User: What is the target, and where is its site?

Advisor: It is part of heat shock cognate 70, a molecular chaperone. The site is mostly helical, mixing aromatic, polar and charged side chains. All structures and binding effects here are inferred by computation, not observed.

User: The target sequence is: MVSEAEKYKNEDEAQKQRIGAKNALESYAYNMKSTMEDDKMKNKVSEDARKTVIDKCAEAVDWLDKNQTAEKDEFEYQHKKLEKVCQPIITKLYQAGGTPEGGMPSGMPGGGMPVGFAGTT
The starting binder is a nanobody, numbered sequentially along its chain: QVQLQESGGGLVQAGESLRLSCAASGGTSNLFSMGWFRQAPGKEREFVASIYVPSGYTYAMDFVKGRFTISRDNSKNTLYLQMNSLKPEDTAVYYCAAMARRPDSYGGALDFYWGQGTQVTVSS

Predicted complex (target, then binder):
Amino acid sequence: MVSEAEKYKNEDEAQKQRIGAKNALESYAYNMKSTMEDDKMKNKVSEDARKTVIDKCAEAVDWLDKNQTAEKDEFEYQHKKLEKVCQPIITKLYQAGGTPEGGMPSGMPGGGMPVGFAGTT
Amino acid sequence: QVQLQESGGGLVQAGESLRLSCAASGGTSNLFSMGWFRQAPGKEREFVASIYVPSGYTYAMDFVKGRFTISRDNSKNTLYLQMNSLKPEDTAVYYCAAMARRPDSYGGALDFYWGQGTQVTVSS
């Protein structure tokens, strides 16, 4: 019923989706690992949490190396598993970052900096 | 540099739905994550849901699982929170938040941005 050309188009589209899922997992693992490896994260995320993310991202990369012919759903399962580990730590980053509302420098009492541009255009 | 503006809050009856929006503007090219937090009266601010911007992966806390759906329209730089089956305990100020990478940094430096909040009140 399906022509030969239509069959190859469907197989090609499925392969594109499989490769997309593989690339998404790989990109997420490297991006998250790189974020946690930066020394600037030491004051925002505990060393144990950083190590956990780095280790789980390395495990995901190792899995990718050993499973290059996996199906789309297998890549997506691994991606969700990794994100489940990393997401609570992303939540902690938000909490450690705080609200910027209180972060504006104000002048010192009695000698404050001019706020400068009252009446600016 | 990122500015966040929430809308869509209001007063609703238990069991009803609301959709919150958060429009992002300014330096949005380096968004790493966006999310929703809420703060109920007398309670600490708590995480609700977030999206990892480069891949679109979403994560939501168990207490809203199945009722709230986070999504993002990349073309409008707008984050949404669809809230269904609302309960009185969902009453809170809902805050949009974002993390963005600094343009001169590789992998580490994140700036944090918060909206002003939108009130959601669910009456029994």
């Amino acid at each position: 019923m399906v022509s030969e050309a239509e069959k190859y188009k469907n197989e090609d589209e499925a392969q594109k989706q499989r490769i997309g899922a593989k690339n998404a997992l790989e990109s997420y693992a490297y991006n998250m690992k790189s974020t946690m490896e930066d020394d600037k994260m030491k004051n925002k995320v505990s060393e144990d949490a950083r190590k956990t993310v780095i280790d789980k991202c390395a495990e995901a990369v190792d899995w990718l190396d050993k499973n290059q012919t996996a199906e789309k759903d297998e890549f997506e399962y691994q991606h969700k598993k990794l994100e489940k580990v990393c997401q609570p730590i992303i939540t902690k980053l938000y909490q450690a970052g705080g609200t910027p509302e209180g972060g504006m420098p104000s002048g010192m009492p009695g000698g404050g900096m001019p706020v400068g541009f009252a009446g600016t255009t | 540099q990122v500015q966040l503006q929430e809308s869509g809050g209001g007063l609703v009856q238990a069991g009803e739905s609301l959709r919150l929006s958060c429009a992002a503007s300014g330096g949005t090219s380096n968004l790493f994550s966006m999310g929703w937090f809420r703060q109920a009266p007398g309670k600490e601010r708590e995480f609700v849901a977030s999206i990892y911007v480069p891949s679109g992966y979403t994560y939501a806390m168990d207490f809203v699982k199945g009722r709230f759906t986070i999504s993002r329209d990349n073309s409008k730089n707008t984050l949404y929170l669809q809230m269904n089956s609302l309960k009185p305990e969902d009453t809170a100020v809902y805050y949009c938040a974002a993390m963005a990478r600094r343009p001169d940094s590789y992998g580490g430096a994140l700036d944090f941005y918060w909206g002003q909040g939108t009130q959601v009140t669910v009456s029994s």

For the first step, G35R+Y52L+Y113N, which way does binding move, if at all?

Advisor: Downward: predicted binding deteriorates, with no reliable pose. In the parent sequence, CDR2 Tyr52 rests against target Tyr28 and hydrogen-bonds to target Asn31, which leucine's side chain cannot do. Binder Gly35 grazes target Tyr94, so arginine may crowd it. Binder Tyr113 has no steady contact.

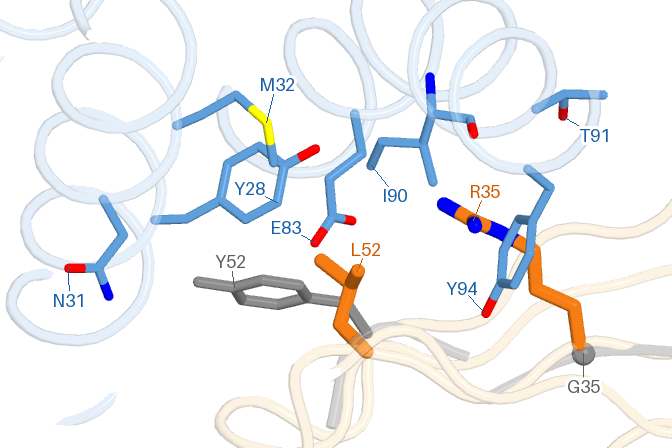
Y52L+G35R, with old side chains gray, new ones orange, and target residues including Tyr28, Asn31 and Tyr94 blue. Dashes in these pictures mark polar contacts in a single prediction; only those that persist from model to model count as bonds in the text.

User: Tell me whether G107P affects binding.

Advisor: It seems to: predicted binding improves. CDR3 trades a backbone hydrogen bond with target Thr35 for proline packing against target Ser34, and the pose shifts. Proline may also stiffen the loop. This becomes the parent sequence.

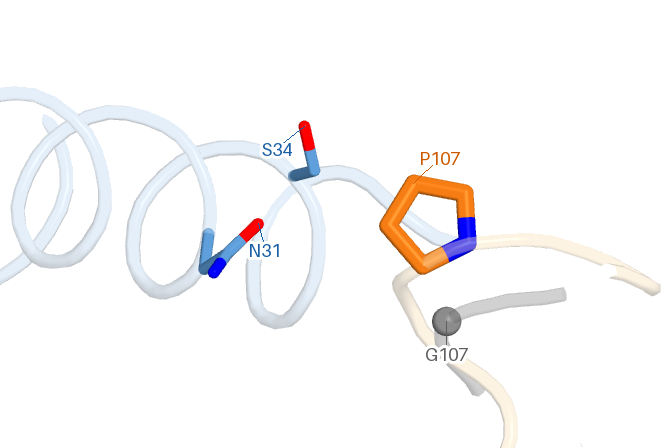
G107P beside target Asn31 and Ser34.

User: Does Y59M+R101P+A109R hurt binding?

Advisor: Yes, it is predicted to, and no dependable pose emerges. Binder Tyr59 lies against target Pro88 and binder Arg101 hydrogen-bonds to target Thr35, so replacing them may remove support. Binder Ala109 has no steady partner.

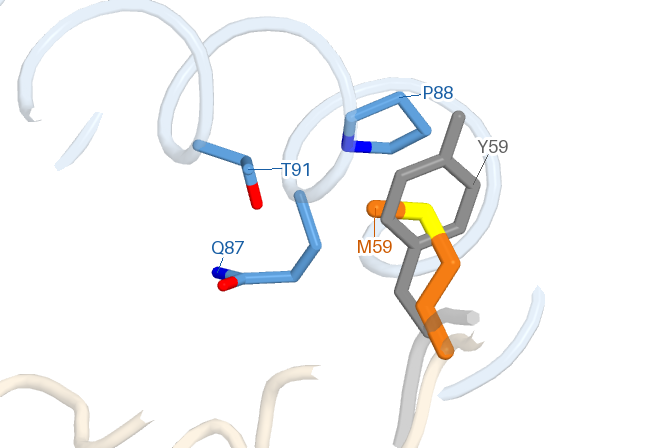
Y59M beside target Gln87, Pro88 and Thr91.

User: Does S50L+P54A+P107R reduce the binder's hold?

Advisor: No, the modelled hold becomes firmer. Binder Arg107 replaces proline's packing with a salt bridge to target Glu26, packing against Tyr30 and a backbone hydrogen bond to Ser34. In CDR2, Leu50 gives up serine's hydrogen bond to target Thr91, and Ala54 brushes target Ala24. The charge pair plausibly helps, though it is not tested alone. All three mutations carry forward.

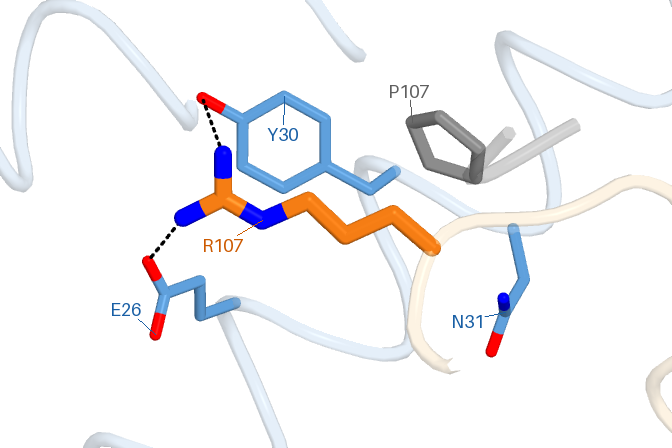
P107R beside target Glu26, Tyr30 and Asn31.

User: For Y52K+A97E+G108E, indicate the direction of any change.

Advisor: Sharply downward in the prediction, with no trustworthy pose. Lysine replaces binder Tyr52, which touches target Tyr28, Glu83 and Ile90 and hydrogen-bonds to Gln87. Binder Ala97 and Gly108 meet target Tyr94 and Asn31 respectively, so glutamates there may bury charge.

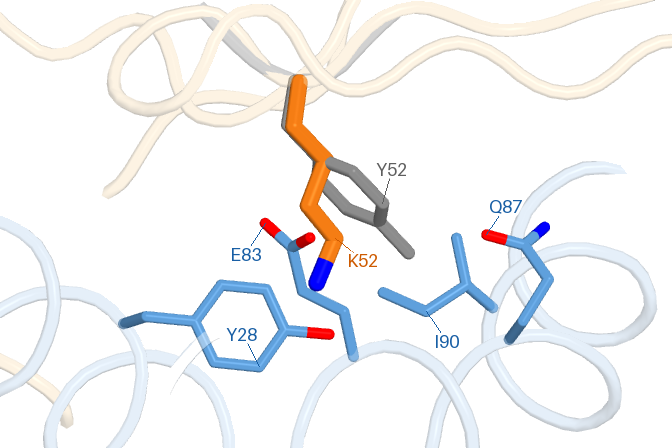
Y52K beside target Tyr28, Glu83, Gln87 and Ile90.

User: Tell me whether R101E+G108R+L110I affects binding.

Advisor: It seems to: computed binding weakens greatly. In CDR3, Glu101 keeps little of arginine's contact with target Asn31, and Ile110 loses a backbone hydrogen bond to target Thr35. Binder Arg108 gains a hydrogen bond to target Ser27, but the salt bridge to target Glu26 disappears, suggesting a displaced loop.

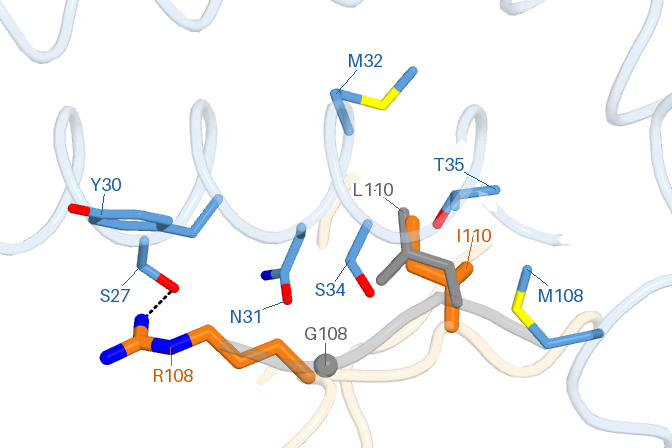
L110I+G108R beside target Ser27, Asn31 and Thr35.

User: Does S33Y+M34A+G108S hurt binding?

Advisor: Yes, predicted binding suffers badly. CDR1 Ser33 hydrogen-bonds to target Tyr94 through backbone and side chain; tyrosine, perhaps too bulky for that arrangement, reaches target Tyr28 and Ile90 instead. Binder Ala34 loses a faint contact with target Tyr94, while binder Ser108 keeps the backbone bond to target Asn31.

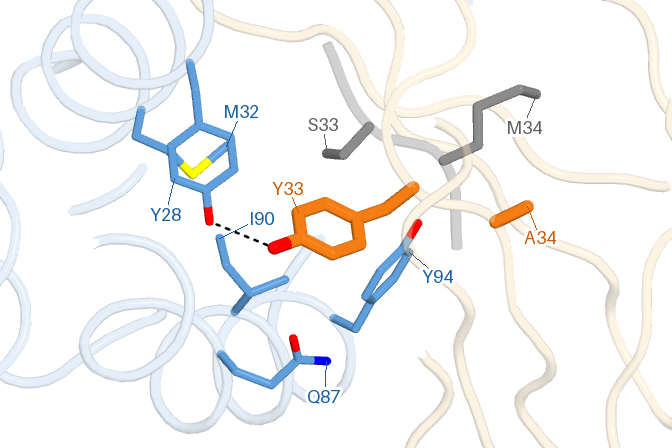
S33Y+M34A beside target Tyr28, Ile90 and Tyr94.

User: Does A109R alone reduce the hold?

Advisor: No, the expected hold is about the same. Arginine keeps alanine's packing against target Ser34 and Thr35 and adds a salt bridge to Asp38, but repulsion from nearby target Lys40 may cancel the benefit. The parent sequence stays.

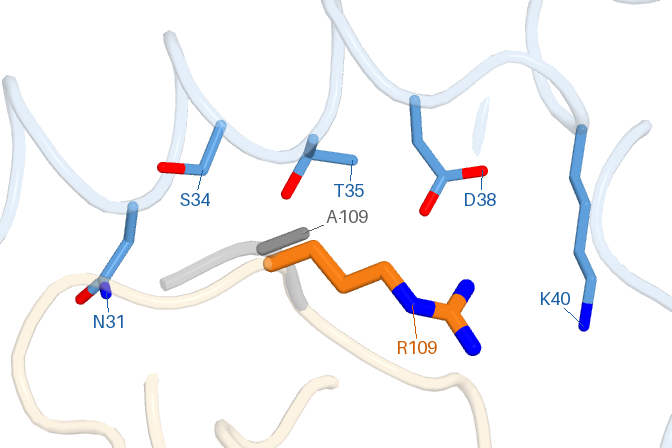
A109R beside target Thr35, Asp38 and Lys40.

User: For Y59M alone, which way does binding move, if at all?

Advisor: Downward: modelled binding deteriorates. Tyrosine lies against target Gln87, which methionine hardly reaches. CDR2 also loses hydrogen bonds to target Gln87 and Glu83, so the ring may help position the loop in this parent sequence.

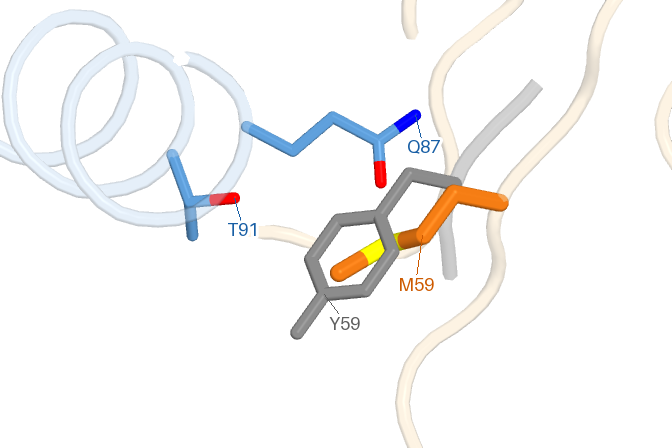
Y59M beside target Gln87 and Thr91.

User: Tell me whether A98I+M99V+R107Y affects binding.

Advisor: It seems to: predicted binding weakens greatly, in a different pose. Binder positions 98 and 99 lose touch with target Tyr94, including methionine's packing and backbone hydrogen bond; branched side chains may fit poorly here. Binder Tyr107 still meets target Tyr30 and Ser34 but cannot form the salt bridge.

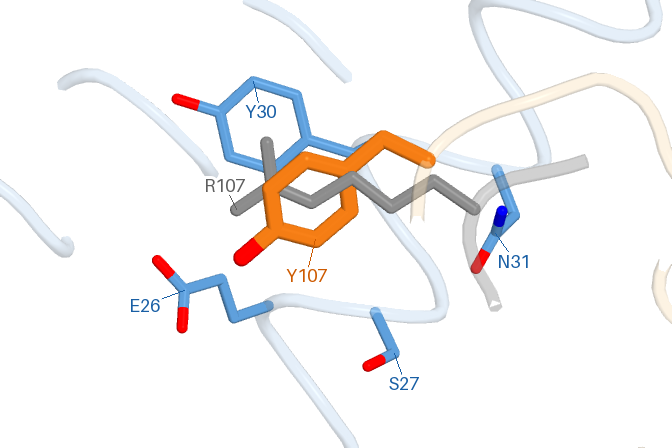
R107Y beside target Glu26 and Tyr30.

User: Does M99E+R107Y+A109I hurt binding?

Advisor: Yes, severely in the prediction, leaving no convincing pose. Likely costs are a charge where binder Met99 meets target Tyr94 and the missing partner for target Glu26. Binder Ile109 also adds bulk where alanine touches target Ser34 and Thr35.

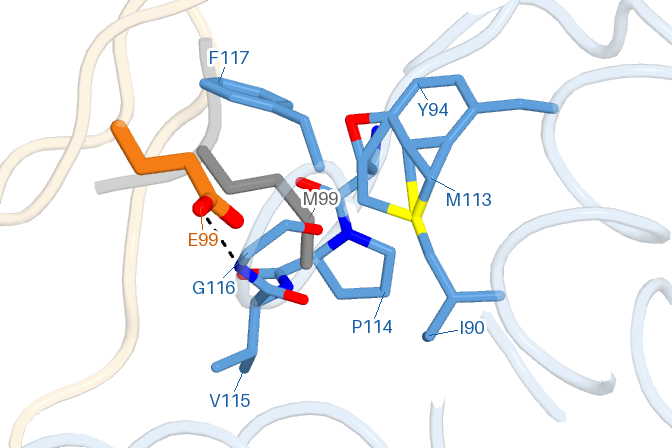
M99E with target Ile90, Tyr94 and Met113 through Phe117.

User: Does S55Y+R107A+F112H reduce the hold?

Advisor: Yes, the computed hold is much reduced. Binder Tyr55 trades a hydrogen bond to target Glu83 for packing around target Ala24 and His79, and binder Ala107 lacks the salt bridge. Binder His112 stays against target Leu93 and Tyr94, adding a hydrogen bond but losing target Met41. That hydrophobic patch may prefer phenylalanine.

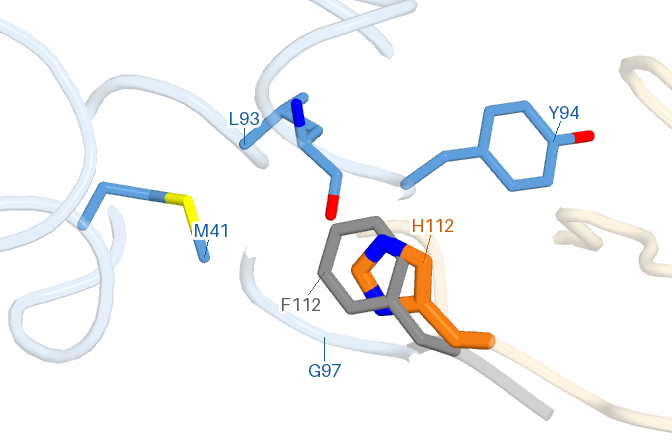
F112H beside target Met41, Leu93, Tyr94 and Gly97.

User: For L50S+R101P+R107G, indicate the direction of any change.

Advisor: Downward: predicted binding deteriorates. Binder Gly107 keeps the backbone bond to target Ser34 but loses Glu26 and Tyr30, a plausible cause. Binder Pro101 preserves packing against target Asn31, and binder Ser50 meets target Tyr94 where leucine skims Gln87 and Ile90.

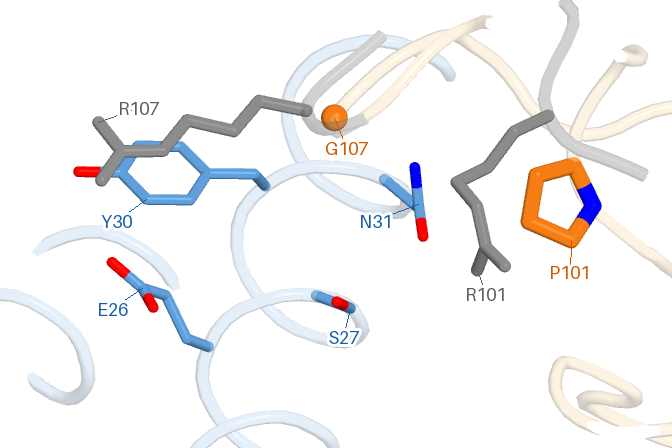
R107G+R101P beside target Glu26, Tyr30 and Asn31.

User: Tell me whether Y57L+Y106F+R107N affects binding.

Advisor: It seems to: modelled binding weakens. Binder Phe106, lacking tyrosine's hydroxyl, loses the hydrogen bond to target Asn23's backbone, along with contacts to Ser27 and Asn31. Neutral binder Asn107 forfeits the salt bridge, and binder Leu57 only grazes target Glu83, where tyrosine packs. Each loss may contribute.

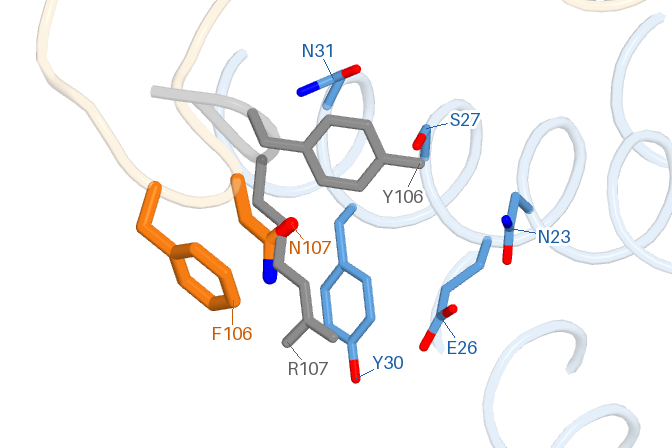
R107N+Y106F beside target Asn23, Glu26 and Tyr30.

User: Does Y59M+R101P+A109R hurt binding in the current parent sequence?

Advisor: No, it is predicted to help. The pose shifts: binder Met59 meets target Thr91 instead of Gln87, binder Pro101 stays against target Asn31, and binder Arg109 pairs with target Asp38, still near Lys40. CDR1 also gains contact with target Tyr94.

The same mutations do worse in step three. Here binder Arg101 has no hydrogen bond to lose, which may matter, but the contacts do not fully explain the reversal. This becomes the parent sequence.

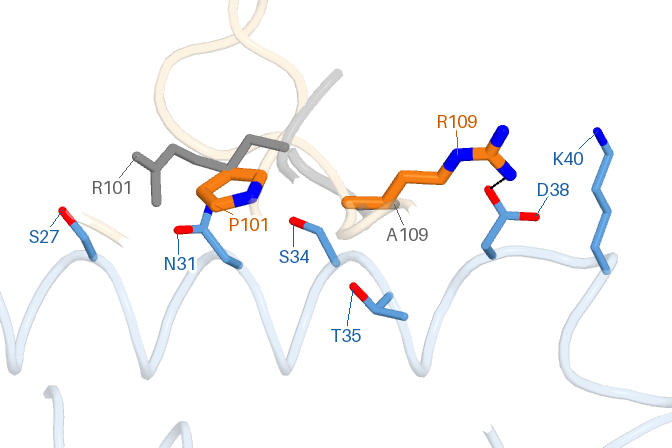
A109R+R101P beside target Asn31, Asp38 and Lys40.

User: Does V53R reduce the hold?

Advisor: Yes, the predicted hold is reduced. This CDR2 position goes from brushing target Glu83 to a backbone hydrogen bond with it. However, the pose shifts, and CDR3 loses its salt bridge to target Glu26 and some packing against Asn31 and Thr35, probably outweighing the local gain.

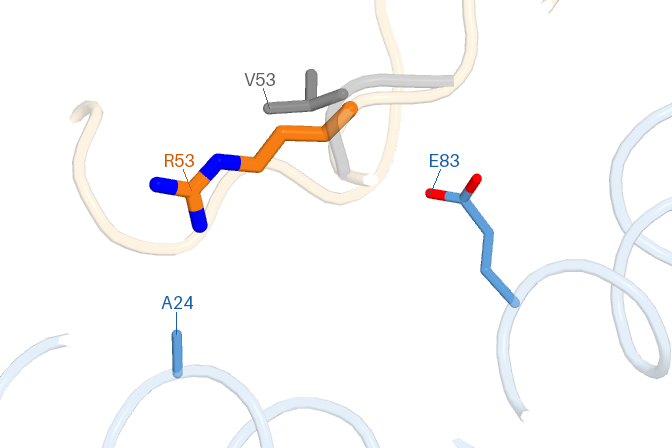
V53R beside target Ala24 and Glu83.

User: Which design comes out best?

Advisor: The one from step fifteen, predicted to bind far better than the start. It carries S50L+P54A+Y59M+R101P+G107R+A109R.

Its sequence is: QVQLQESGGGLVQAGESLRLSCAASGGTSNLFSMGWFRQAPGKEREFVALIYVASGYTMAMDFVKGRFTISRDNSKNTLYLQMNSLKPEDTAVYYCAAMAPRPDSYRGRLDFYWGQGTQVTVSS

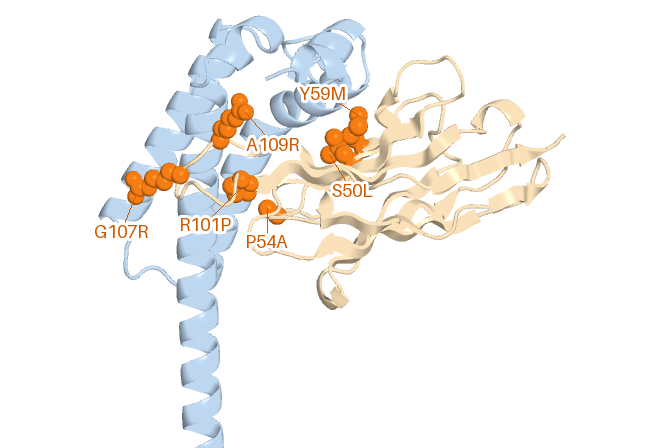
The final complex, target pale blue and binder pale orange, with side chains that differ from the start as orange spheres.

User: What does this target want from a binder?

Advisor: The predictions favor surrounding target Tyr94 with the binder's small, hydrogen-bonding Ser33 and hydrophobic Phe37, Phe47, Leu50, Met99 and Phe112. In CDR2, they favor aromatic Tyr52 against target Gln87 and Ile90, and small, polar Ser55 at target Glu83. In CDR3, they favor Arg107 reaching target Glu26 and Tyr30, with binder Gly108 and Leu110 along target Asn31 and Thr35.

Binder Met59, Pro101 and Arg109 are favored as a set, and only in the later parent sequence. The predictions discourage charge or extra bulk around target Tyr94, and losing the salt bridge to target Glu26. Most of these lessons come from combined mutations, so each position's share remains an inference.